We start with an antibody Fv that sits across a patch of strands, loops and helix on subunit F of the Na(+)-translocating NADH-quinone reductase from Bacteroidota. The sequence shown may be just one domain of that protein.

Here is the target: MNIVGRELEADGFEFMAVNSKPKKNPQFMCLKEKKLHFIVVRNVVYPKNPRAYDTVFMKKMKENAEKFEARAYYAGVGLSNATDQKLPVSLNEDYVVDYDGLIEV

And here is the starting design: VH: EVQLVQSGAEVKKPGSSVKVSCKASGGIFSDYIISWVRQAPGQGLEWMGGYFIFSDAANYAQKFQGRVTITADESTSTAYMELSSLRSEDTAVYYCARLIIGHGEVDGLVALYLEYWGQGTLVTVSS VL: DIQMTQSPSSLSASVGDRVTITCRASQSIDSDLNWYQQKPGKAPKLLIYDASSLQSGVPSRFSGSGSGTDFTLTISSLQPEDFATYYCQQSDSYPFTFGQGTKLEIK

The two are predicted to dock like this:
Amino acid sequence: MNIVGRELEADGFEFMAVNSKPKKNPQFMCLKEKKLHFIVVRNVVYPKNPRAYDTVFMKKMKENAEKFEARAYYAGVGLSNATDQKLPVSLNEDYVVDYDGLIEV
Amino acid sequence: EVQLVQSGAEVKKPGSSVKVSCKASGGIFSDYIISWVRQAPGQGLEWMGGYFIFSDAANYAQKFQGRVTITADESTSTAYMELSSLRSEDTAVYYCARLIIGHGEVDGLVALYLEYWGQGTLVTVSS
Amino acid sequence: DIQMTQSPSSLSASVGDRVTITCRASQSIDSDLNWYQQKPGKAPKLLIYDASSLQSGVPSRFSGSGSGTDFTLTISSLQPEDFATYYCQQSDSYPFTFGQGTKLEIK
Repeated sequence: MNIVGRELEADGFEFMAVNSKPKKNPQFMCLKEKKLHFIVVRNVVYPKNPRAYDTVFMKKMKENAEKFEARAYYAGVGLSNATDQKLPVSLNEDYVVDYDGLIEV
Repeated sequence: EVQLVQSGAEVKKPGSSVKVSCKASGGIFSDYIISWVRQAPGQGLEWMGGYFIFSDAANYAQKFQGRVTITADESTSTAYMELSSLRSEDTAVYYCARLIIGHGEVDGLVALYLEYWGQGTLVTVSS
Repeated sequence: DIQMTQSPSSLSASVGDRVTITCRASQSIDSDLNWYQQKPGKAPKLLIYDASSLQSGVPSRFSGSGSGTDFTLTISSLQPEDFATYYCQQSDSYPFTFGQGTKLEIK
């Protein structure tokens, strides 16, 4: 379970489904306080802004969520090399996470 | 008008697998959330898992994790439940049902319930 | 997992009686409780959702109440067609567990 999933669980969200398939969205469908949340997660490599999302795609996701009485959210997870932000991020190397919660769309 | 029609009864040996089908009619199939619920003879109802058609995303009760797979074929409007490594205690009637996300009494709150049920499929596991 | 405990497990009653069936959750589930009726050889039928909301087509003699951990299904005047098994189900958190059932029989 990634950082977004762990934070959601810690905040009392109950998962109805977690998407494990490539290129499928949303990544999380979950409940809190009787409200249904569809959450799209994106890993964003430095220097790109993890809080900037694809507005066309997220508008479509919001429309899909509304069919289920749900609200749509974006969770951007910024990744950078732990030694030097200008170096690439790769598997098996240390990295830094920049994650500032959900953005409602 | 939503109808769920399941495949017929099956007799299986221990260690084998079964795949039960659930054909939907009415509404838009990609908007369905399908649950599978089973009932052993003389016993109560046991929730096995749920599945969002449009996102191909499932969640399974821990008891069945690793043995159950829920899938769907949108071209035939059919959901499937496959249960592997069958044991005699898996003998049960298996139901598919559509989970409805309805309005609660307060705007923005949801209510979740199983409104439409298939007729059930008896799976018997015996040596 | 949230455990749902129904009481009683079975009861006998006569046509015209008022019947009360209870369901207790192992933790608060707010109002996220549904009631189902099941007759032999048939799929369950939704009666009540969200603790107290009556499903379309269900007779008004059925009612539900409660919130938090304690919930009640009431049948105000039993009819012959009401003899069945009744299940509560929580839909607050995964997995959406059922109570063990209450069998209502003719006295």

Binder residues carry H: or L: for the heavy or light chain, numbered sequentially along each, and residues without a prefix are the target's. The structures, and whether each change helps or hurts binding, are computed predictions that no measurement has confirmed.

CDR-H2 lays H:Phe52 and H:Phe54 against a hydrophobic surface formed by Met16, Met29, Phe38 and Phe68. CDR-H3 reaches Leu31, Lys34, Lys35 and Glu69, while the light chain offers L:Asp32 and L:Asp50 to Lys34. This design is our first lead.

We begin with H:F52W and H:A58T. H:Phe52 rests on Met16, Ala17, Met29 and Phe38, while H:Ala58 only grazes Ala17 and Val18. Versus the starting design, this mutant is predicted to be the stronger binder, and it becomes the current lead. The tryptophan keeps Ala17, Met29 and Phe38, the threonine finds no steady partner, and H:Asp56 gains a salt bridge to Lys24. A larger ring may fill the hydrophobic surface better, though we cannot separate the two mutations.

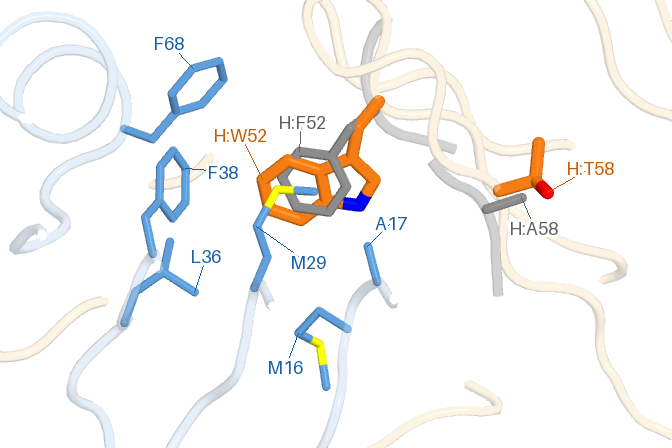
H:F52W and H:A58T near Met16, Ala17, Met29 and Phe38, with old side chains gray, new ones orange and target residues blue. Each close-up shows one of several predicted models, with close polar atoms joined by dashes; the description keeps to bonds found in a majority of the models.

Next come H:F54L and H:N59W. H:Phe54 touches Pro26, Met29, Phe38 and Phe68, and H:Asn59 hydrogen-bonds to the Met16 backbone. The pair is expected to impair binding severely. No reliable pose emerges, so we have no contacts to read. Losing the ring could be responsible, as could replacing a small hydrogen-bonding group with a bulky one.

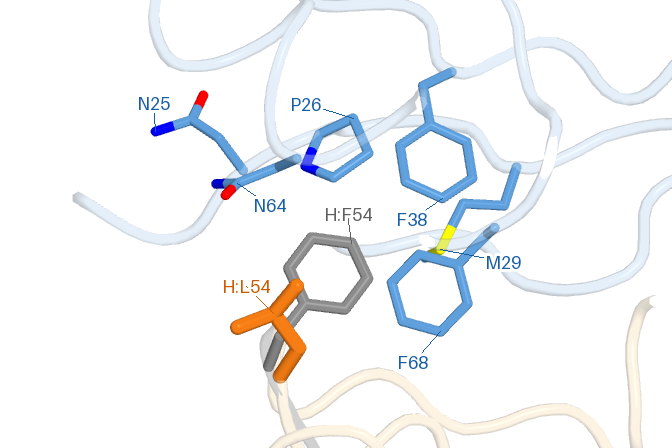
H:F54L with Pro26, Met29, Phe38 and Phe68.

Now take H:S55K with H:D56S. H:Ser55 hydrogen-bonds to Asn19 through its backbone, and H:Asp56 forms salt bridges with Lys21 and Lys24. This binder is predicted to fall far short of the current lead. It adopts a different pose, with the lysine at Phe68 and Glu69 and the serine unengaged. Swapping negative charge for positive beside a lysine-rich loop plausibly disfavors the original pose.

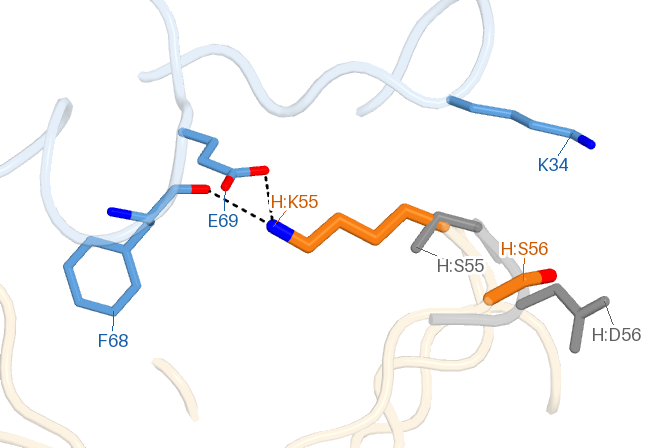
H:S55K and H:D56S with Lys34, Phe68 and Glu69, the old binder laid onto the new pose.

H:A57G removes a methyl group from a residue resting against Asn19. Versus the current lead, the mutant is modelled as the weaker binder. Glycine only skims the surface, and the backbone hydrogen bonds from H:Asp56 to Lys21 and from H:Val110 to Lys34 disappear. In this setting, the lost contact and extra flexibility may loosen the fit.

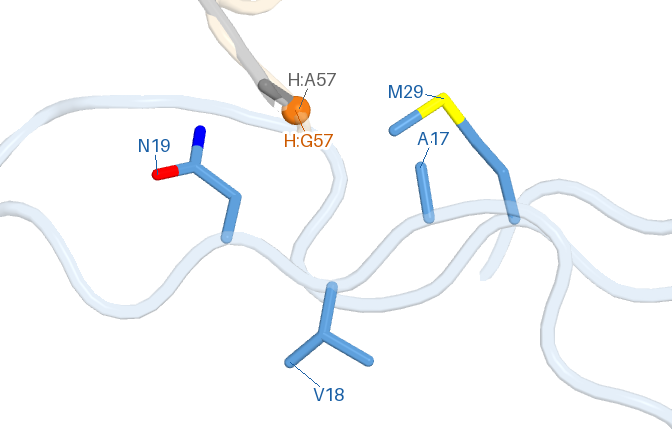
H:A57G beside Ala17, Val18, Asn19 and Met29.

H:S55T adds a methyl group to the serine whose backbone bonds to Asn19. The prediction is that it impairs binding badly. Threonine keeps that bond and reaches Pro26 and Met29, but H:Phe54 loses Met29 and H:Asp56 no longer lies against Lys24. The loop, as it stands, may not accommodate a branched side chain without displacing its neighbors.

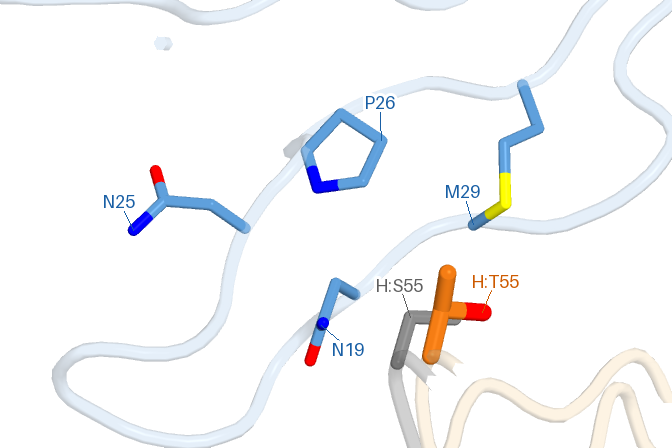
H:S55T among Asn19, Asn25, Pro26 and Met29.

Now consider H:D56E, H:A57G, H:E105K and H:L109N together. H:Asp56 pairs with Lys21 and Lys24, H:Ala57 touches Asn19, H:Glu105 has no steady partner, and H:Leu109 lies against Lys34 and Lys35. This binder is predicted to outbind the current lead, and all four mutations carry forward. Glutamate keeps both salt bridges, asparagine hydrogen-bonds to Lys35, and H:Trp52 spreads onto Met16, Leu36 and Phe68. The glycine stays marginal and the lysine unengaged. Since H:A57G alone was unfavorable, its companions either outweigh it or change what it does.

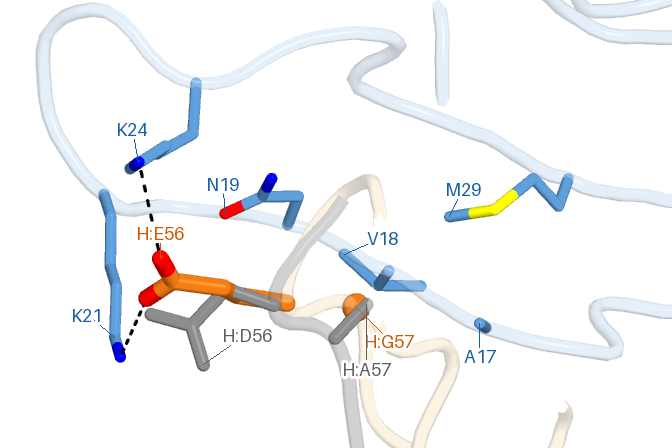
H:D56E and H:A57G with Asn19, Lys21, Lys24 and Met29.

H:A111I changes a CDR-H3 residue with no steady hold on the target. Versus the current lead, the mutant is predicted to be the stronger binder, so we keep it. Isoleucine makes no steady contact either, but H:Asp107 gains a backbone hydrogen bond to Lys35 and H:Val110 reaches Leu31. The effect is presumably indirect, perhaps through the shape of the loop.

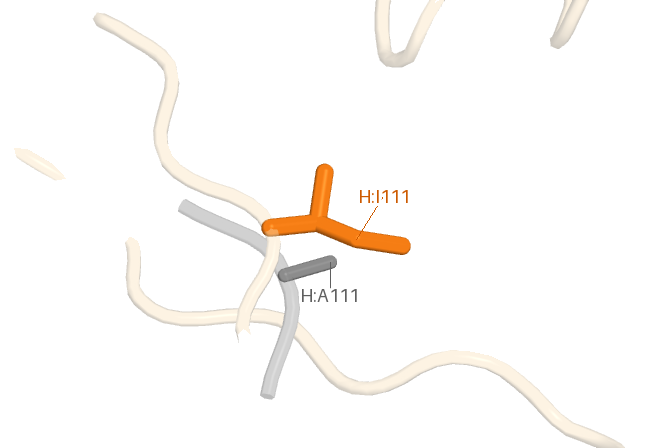
H:A111I, with no target residue close enough to draw.

H:G108Q puts a side chain on a glycine that brushes Lys34 and Lys35. It is expected to make little or no difference to binding, and the lead stays. Glutamine only skirts those lysines and Glu69, which suggests there is room here but little to grip.

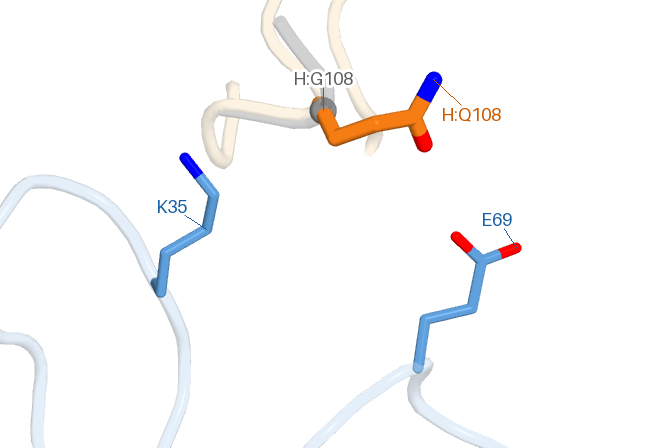
H:G108Q near Lys35 and Glu69.

We turn to H:G57N and H:I101H. H:Gly57 lightly contacts Ala17, Val18, Asn19 and Met29, and H:Ile101 does likewise with Met16, Leu36 and Phe68. This binder is predicted to underperform the current lead by a wide margin. Its placement is too uncertain to interpret. Asparagine might crowd the strand, or histidine might be too polar for its hydrophobic surroundings.

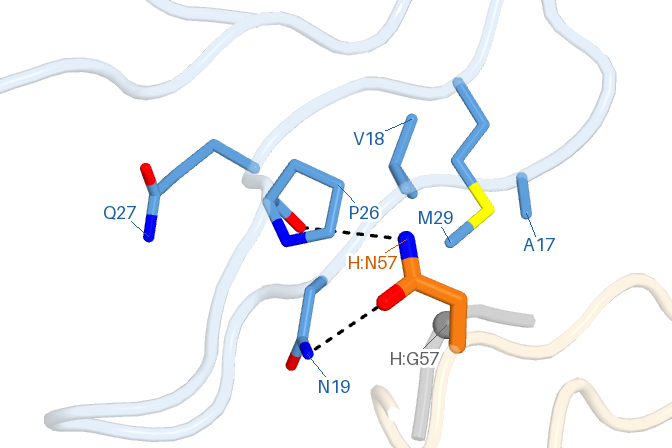
H:G57N beside Ala17, Val18, Asn19 and Met29.

H:G108K and L:D30L change the glycine near Lys34 and Lys35 and an aspartate salt-bridged to Lys34. Versus the current lead, this mutant is computed to be the weaker binder. Leucine touches Lys34 but cannot pair with its charge, and the new lysine hovers near Lys34, Lys35, Glu69 and Arg71. Both mutations make the binder more positive at a largely basic patch, a plausible cause.

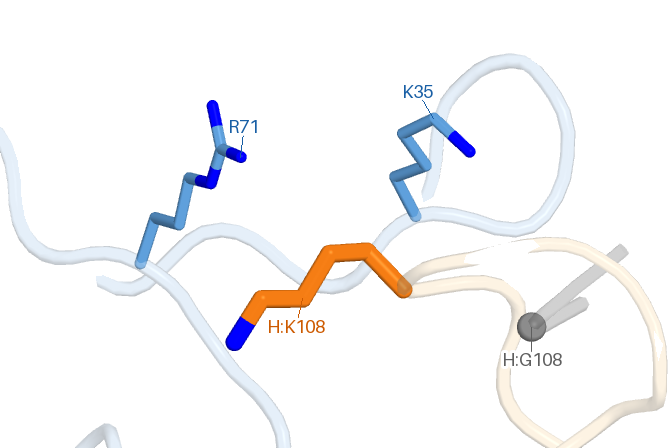
H:G108K near Lys35 and Arg71.

Next we combine H:T58M, H:N59V, H:L112I and L:S93Y. In the current lead, H:Thr58 bonds backbone to backbone with Val18, H:Asn59 bonds to the Phe15 and Met16 backbone, H:Leu112 touches Met16, and L:Ser93 grazes Glu14. The set is predicted to impair binding. The Val18 bond and Met16 packing survive, and tyrosine settles against Glu14, but valine cannot make asparagine's side-chain hydrogen bonds. That loss is a suspect, though nothing isolates it.

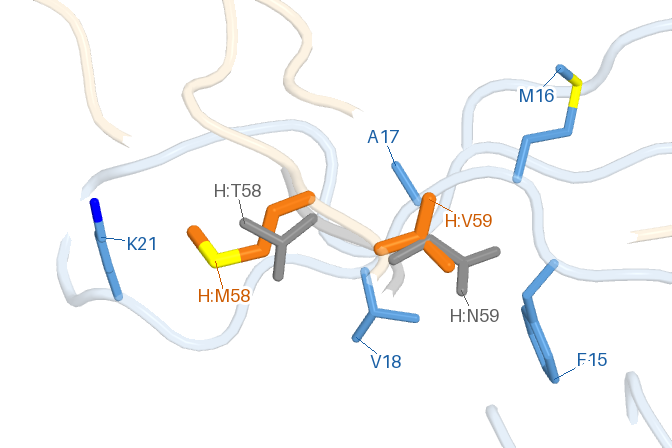
H:N59V and H:T58M along Phe15, Met16, Ala17 and Val18.

L:D92F replaces another aspartate salt-bridged to Lys34. The binder is expected to roughly match the current lead, which we retain. The ring hardly engages Glu14 or Lys34. This bridge seems dispensable, perhaps because L:Asp30 and L:Asp32 serve the same lysine.

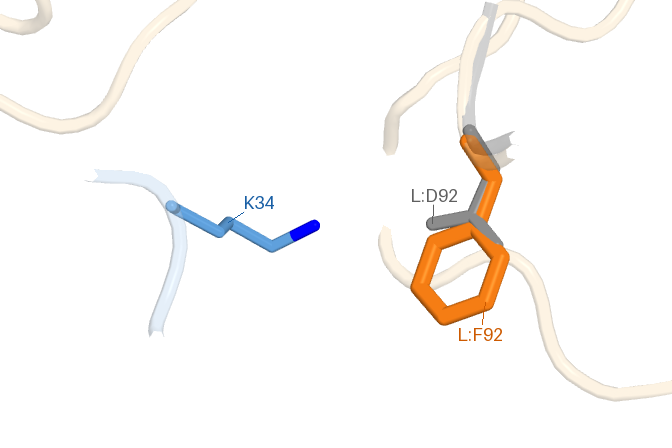
L:D92F near Lys34.

Now we pair H:S55T with H:G57T. H:Ser55 holds Asn19 through its backbone and touches Met29, while H:Gly57 skims Ala17 through Asn19 and Met29. Versus the current lead, the mutant is predicted to be much the weaker binder. H:Thr55 reaches Pro26 and H:Thr57 presses on the strand, but H:Phe54 loses Pro26 and Phe38, and H:Glu56 loses its Lys21 bridge. Two branched side chains may overfill this turn.

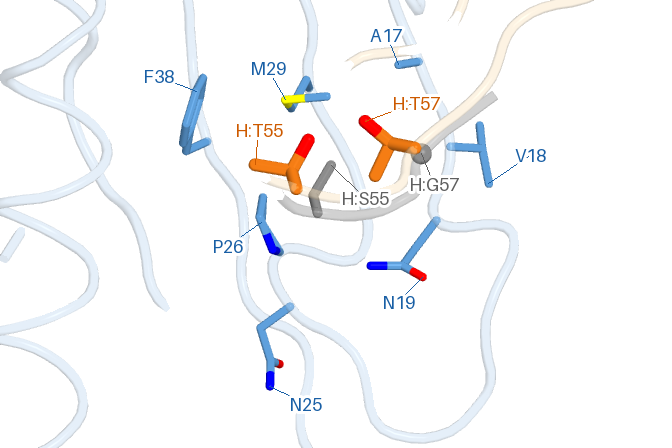
H:S55T and H:G57T with Ala17, Val18, Asn19, Pro26 and Met29.

Then comes H:S55T alone, replacing that same serine at Asn19 and Met29. It is predicted to improve binding, and it joins the current lead. Threonine keeps the Asn19 bond and nestles against Pro26, Met29 and Phe38, while H:Phe54 gives up Pro26 and Phe38. Notice that this mutation fared badly with alanine or threonine at heavy position 57. Glycine there may supply the room it needs, although the alanine background also differed elsewhere.

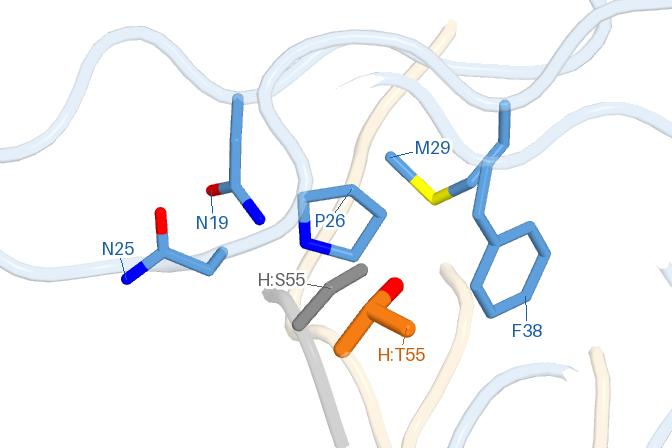
H:S55T against Asn19, Pro26, Met29 and Phe38.

Consider H:L99I, H:I101R, H:V110F and L:S93Y. H:Leu99 grazes Met16 and H:Ile101 rests on it. H:Val110 touches Leu31 and bonds to the Lys34 backbone, and L:Ser93 brushes Glu14. This binder is expected to trail the current lead by a long way. No dependable pose is found. A charge beside Met16 or a large ring in valine's place could be disruptive, but we cannot assign the cause.

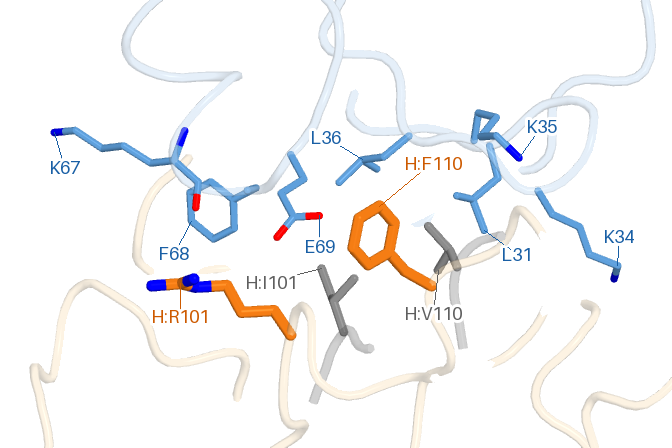
H:V110F and H:I101R near Leu31, Lys34, Leu36 and Phe68, the mutant laid onto the earlier design's pose.

Now take H:F54M, H:T55S, H:T58S and L:D92N. H:Phe54 lies against Asn64, Lys67 and Phe68 on the helix, and H:Thr55 covers Pro26, Met29 and Phe38. H:Thr58 bonds to the Val18 backbone, and L:Asp92 pairs with Lys34. Versus the current lead, this mutant is modelled as the weaker binder. Methionine touches Phe38 and Phe68 but leaves Asn64 and Lys67. The serines preserve the backbone bonds, but H:Ser55 loses Pro26 and Phe38, and the L:Asp92 bridge goes. Undoing H:S55T likely contributes, since that mutation helped by itself in this background.

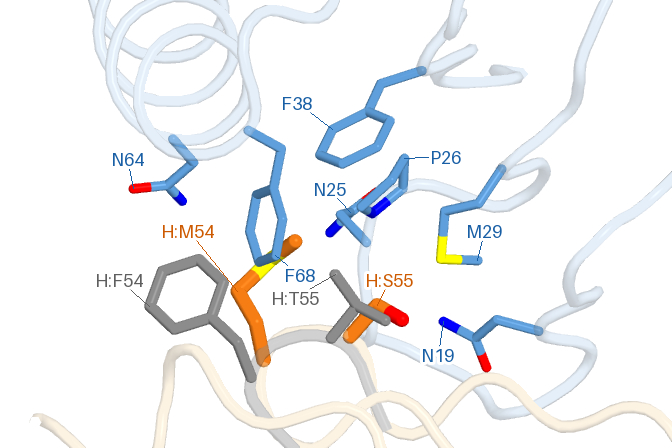
H:T55S and H:F54M with Asn19, Pro26, Met29, Phe38 and Phe68.

Our best design therefore carries H:F52W, H:S55T, H:D56E, H:A57G, H:A58T, H:E105K, H:L109N and H:A111I. It is predicted to bind far better than the start, with a confidently modelled interface.

Here is its sequence: VH: EVQLVQSGAEVKKPGSSVKVSCKASGGIFSDYIISWVRQAPGQGLEWMGGYWIFTEGTNYAQKFQGRVTITADESTSTAYMELSSLRSEDTAVYYCARLIIGHGKVDGNVILYLEYWGQGTLVTVSS VL: DIQMTQSPSSLSASVGDRVTITCRASQSIDSDLNWYQQKPGKAPKLLIYDASSLQSGVPSRFSGSGSGTDFTLTISSLQPEDFATYYCQQSDSYPFTFGQGTKLEIK

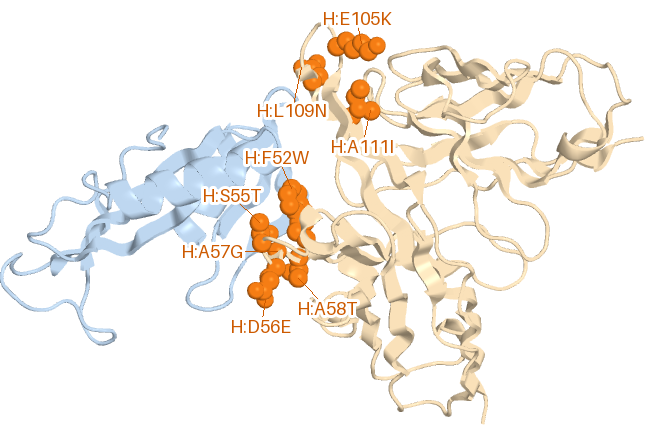
The whole final complex, with the target pale blue, the binder pale orange and side chains that differ from the start as orange spheres.

So what does this target want? The predictions favor hydrophobic cover for Met16, Met29, Phe38 and Phe68, supplied by H:Trp52, H:Phe54 and H:Thr55, the threonine only in a background with H:Gly57. They favor an acid at heavy position 56 facing Lys24, and hydrogen bonds to the target's strand from the H:Thr58 backbone and the H:Asn59 side chain. Around Lys34 and Lys35, the favored design has polar H:Asn109, compact H:Val110 and light-chain aspartates, of which L:Asp92 appears expendable. Behind these, H:Ile111 seems to help indirectly.

The predictions argue against positive charge facing the target's lysines and against bulk at heavy position 57. More tentatively, since these changes came in groups, they discourage polar replacements for H:Ile101 and giving up H:Phe54 or H:Asn59. And because the same mutation can go either way in CDR-H2, each one is best judged alongside its neighbors.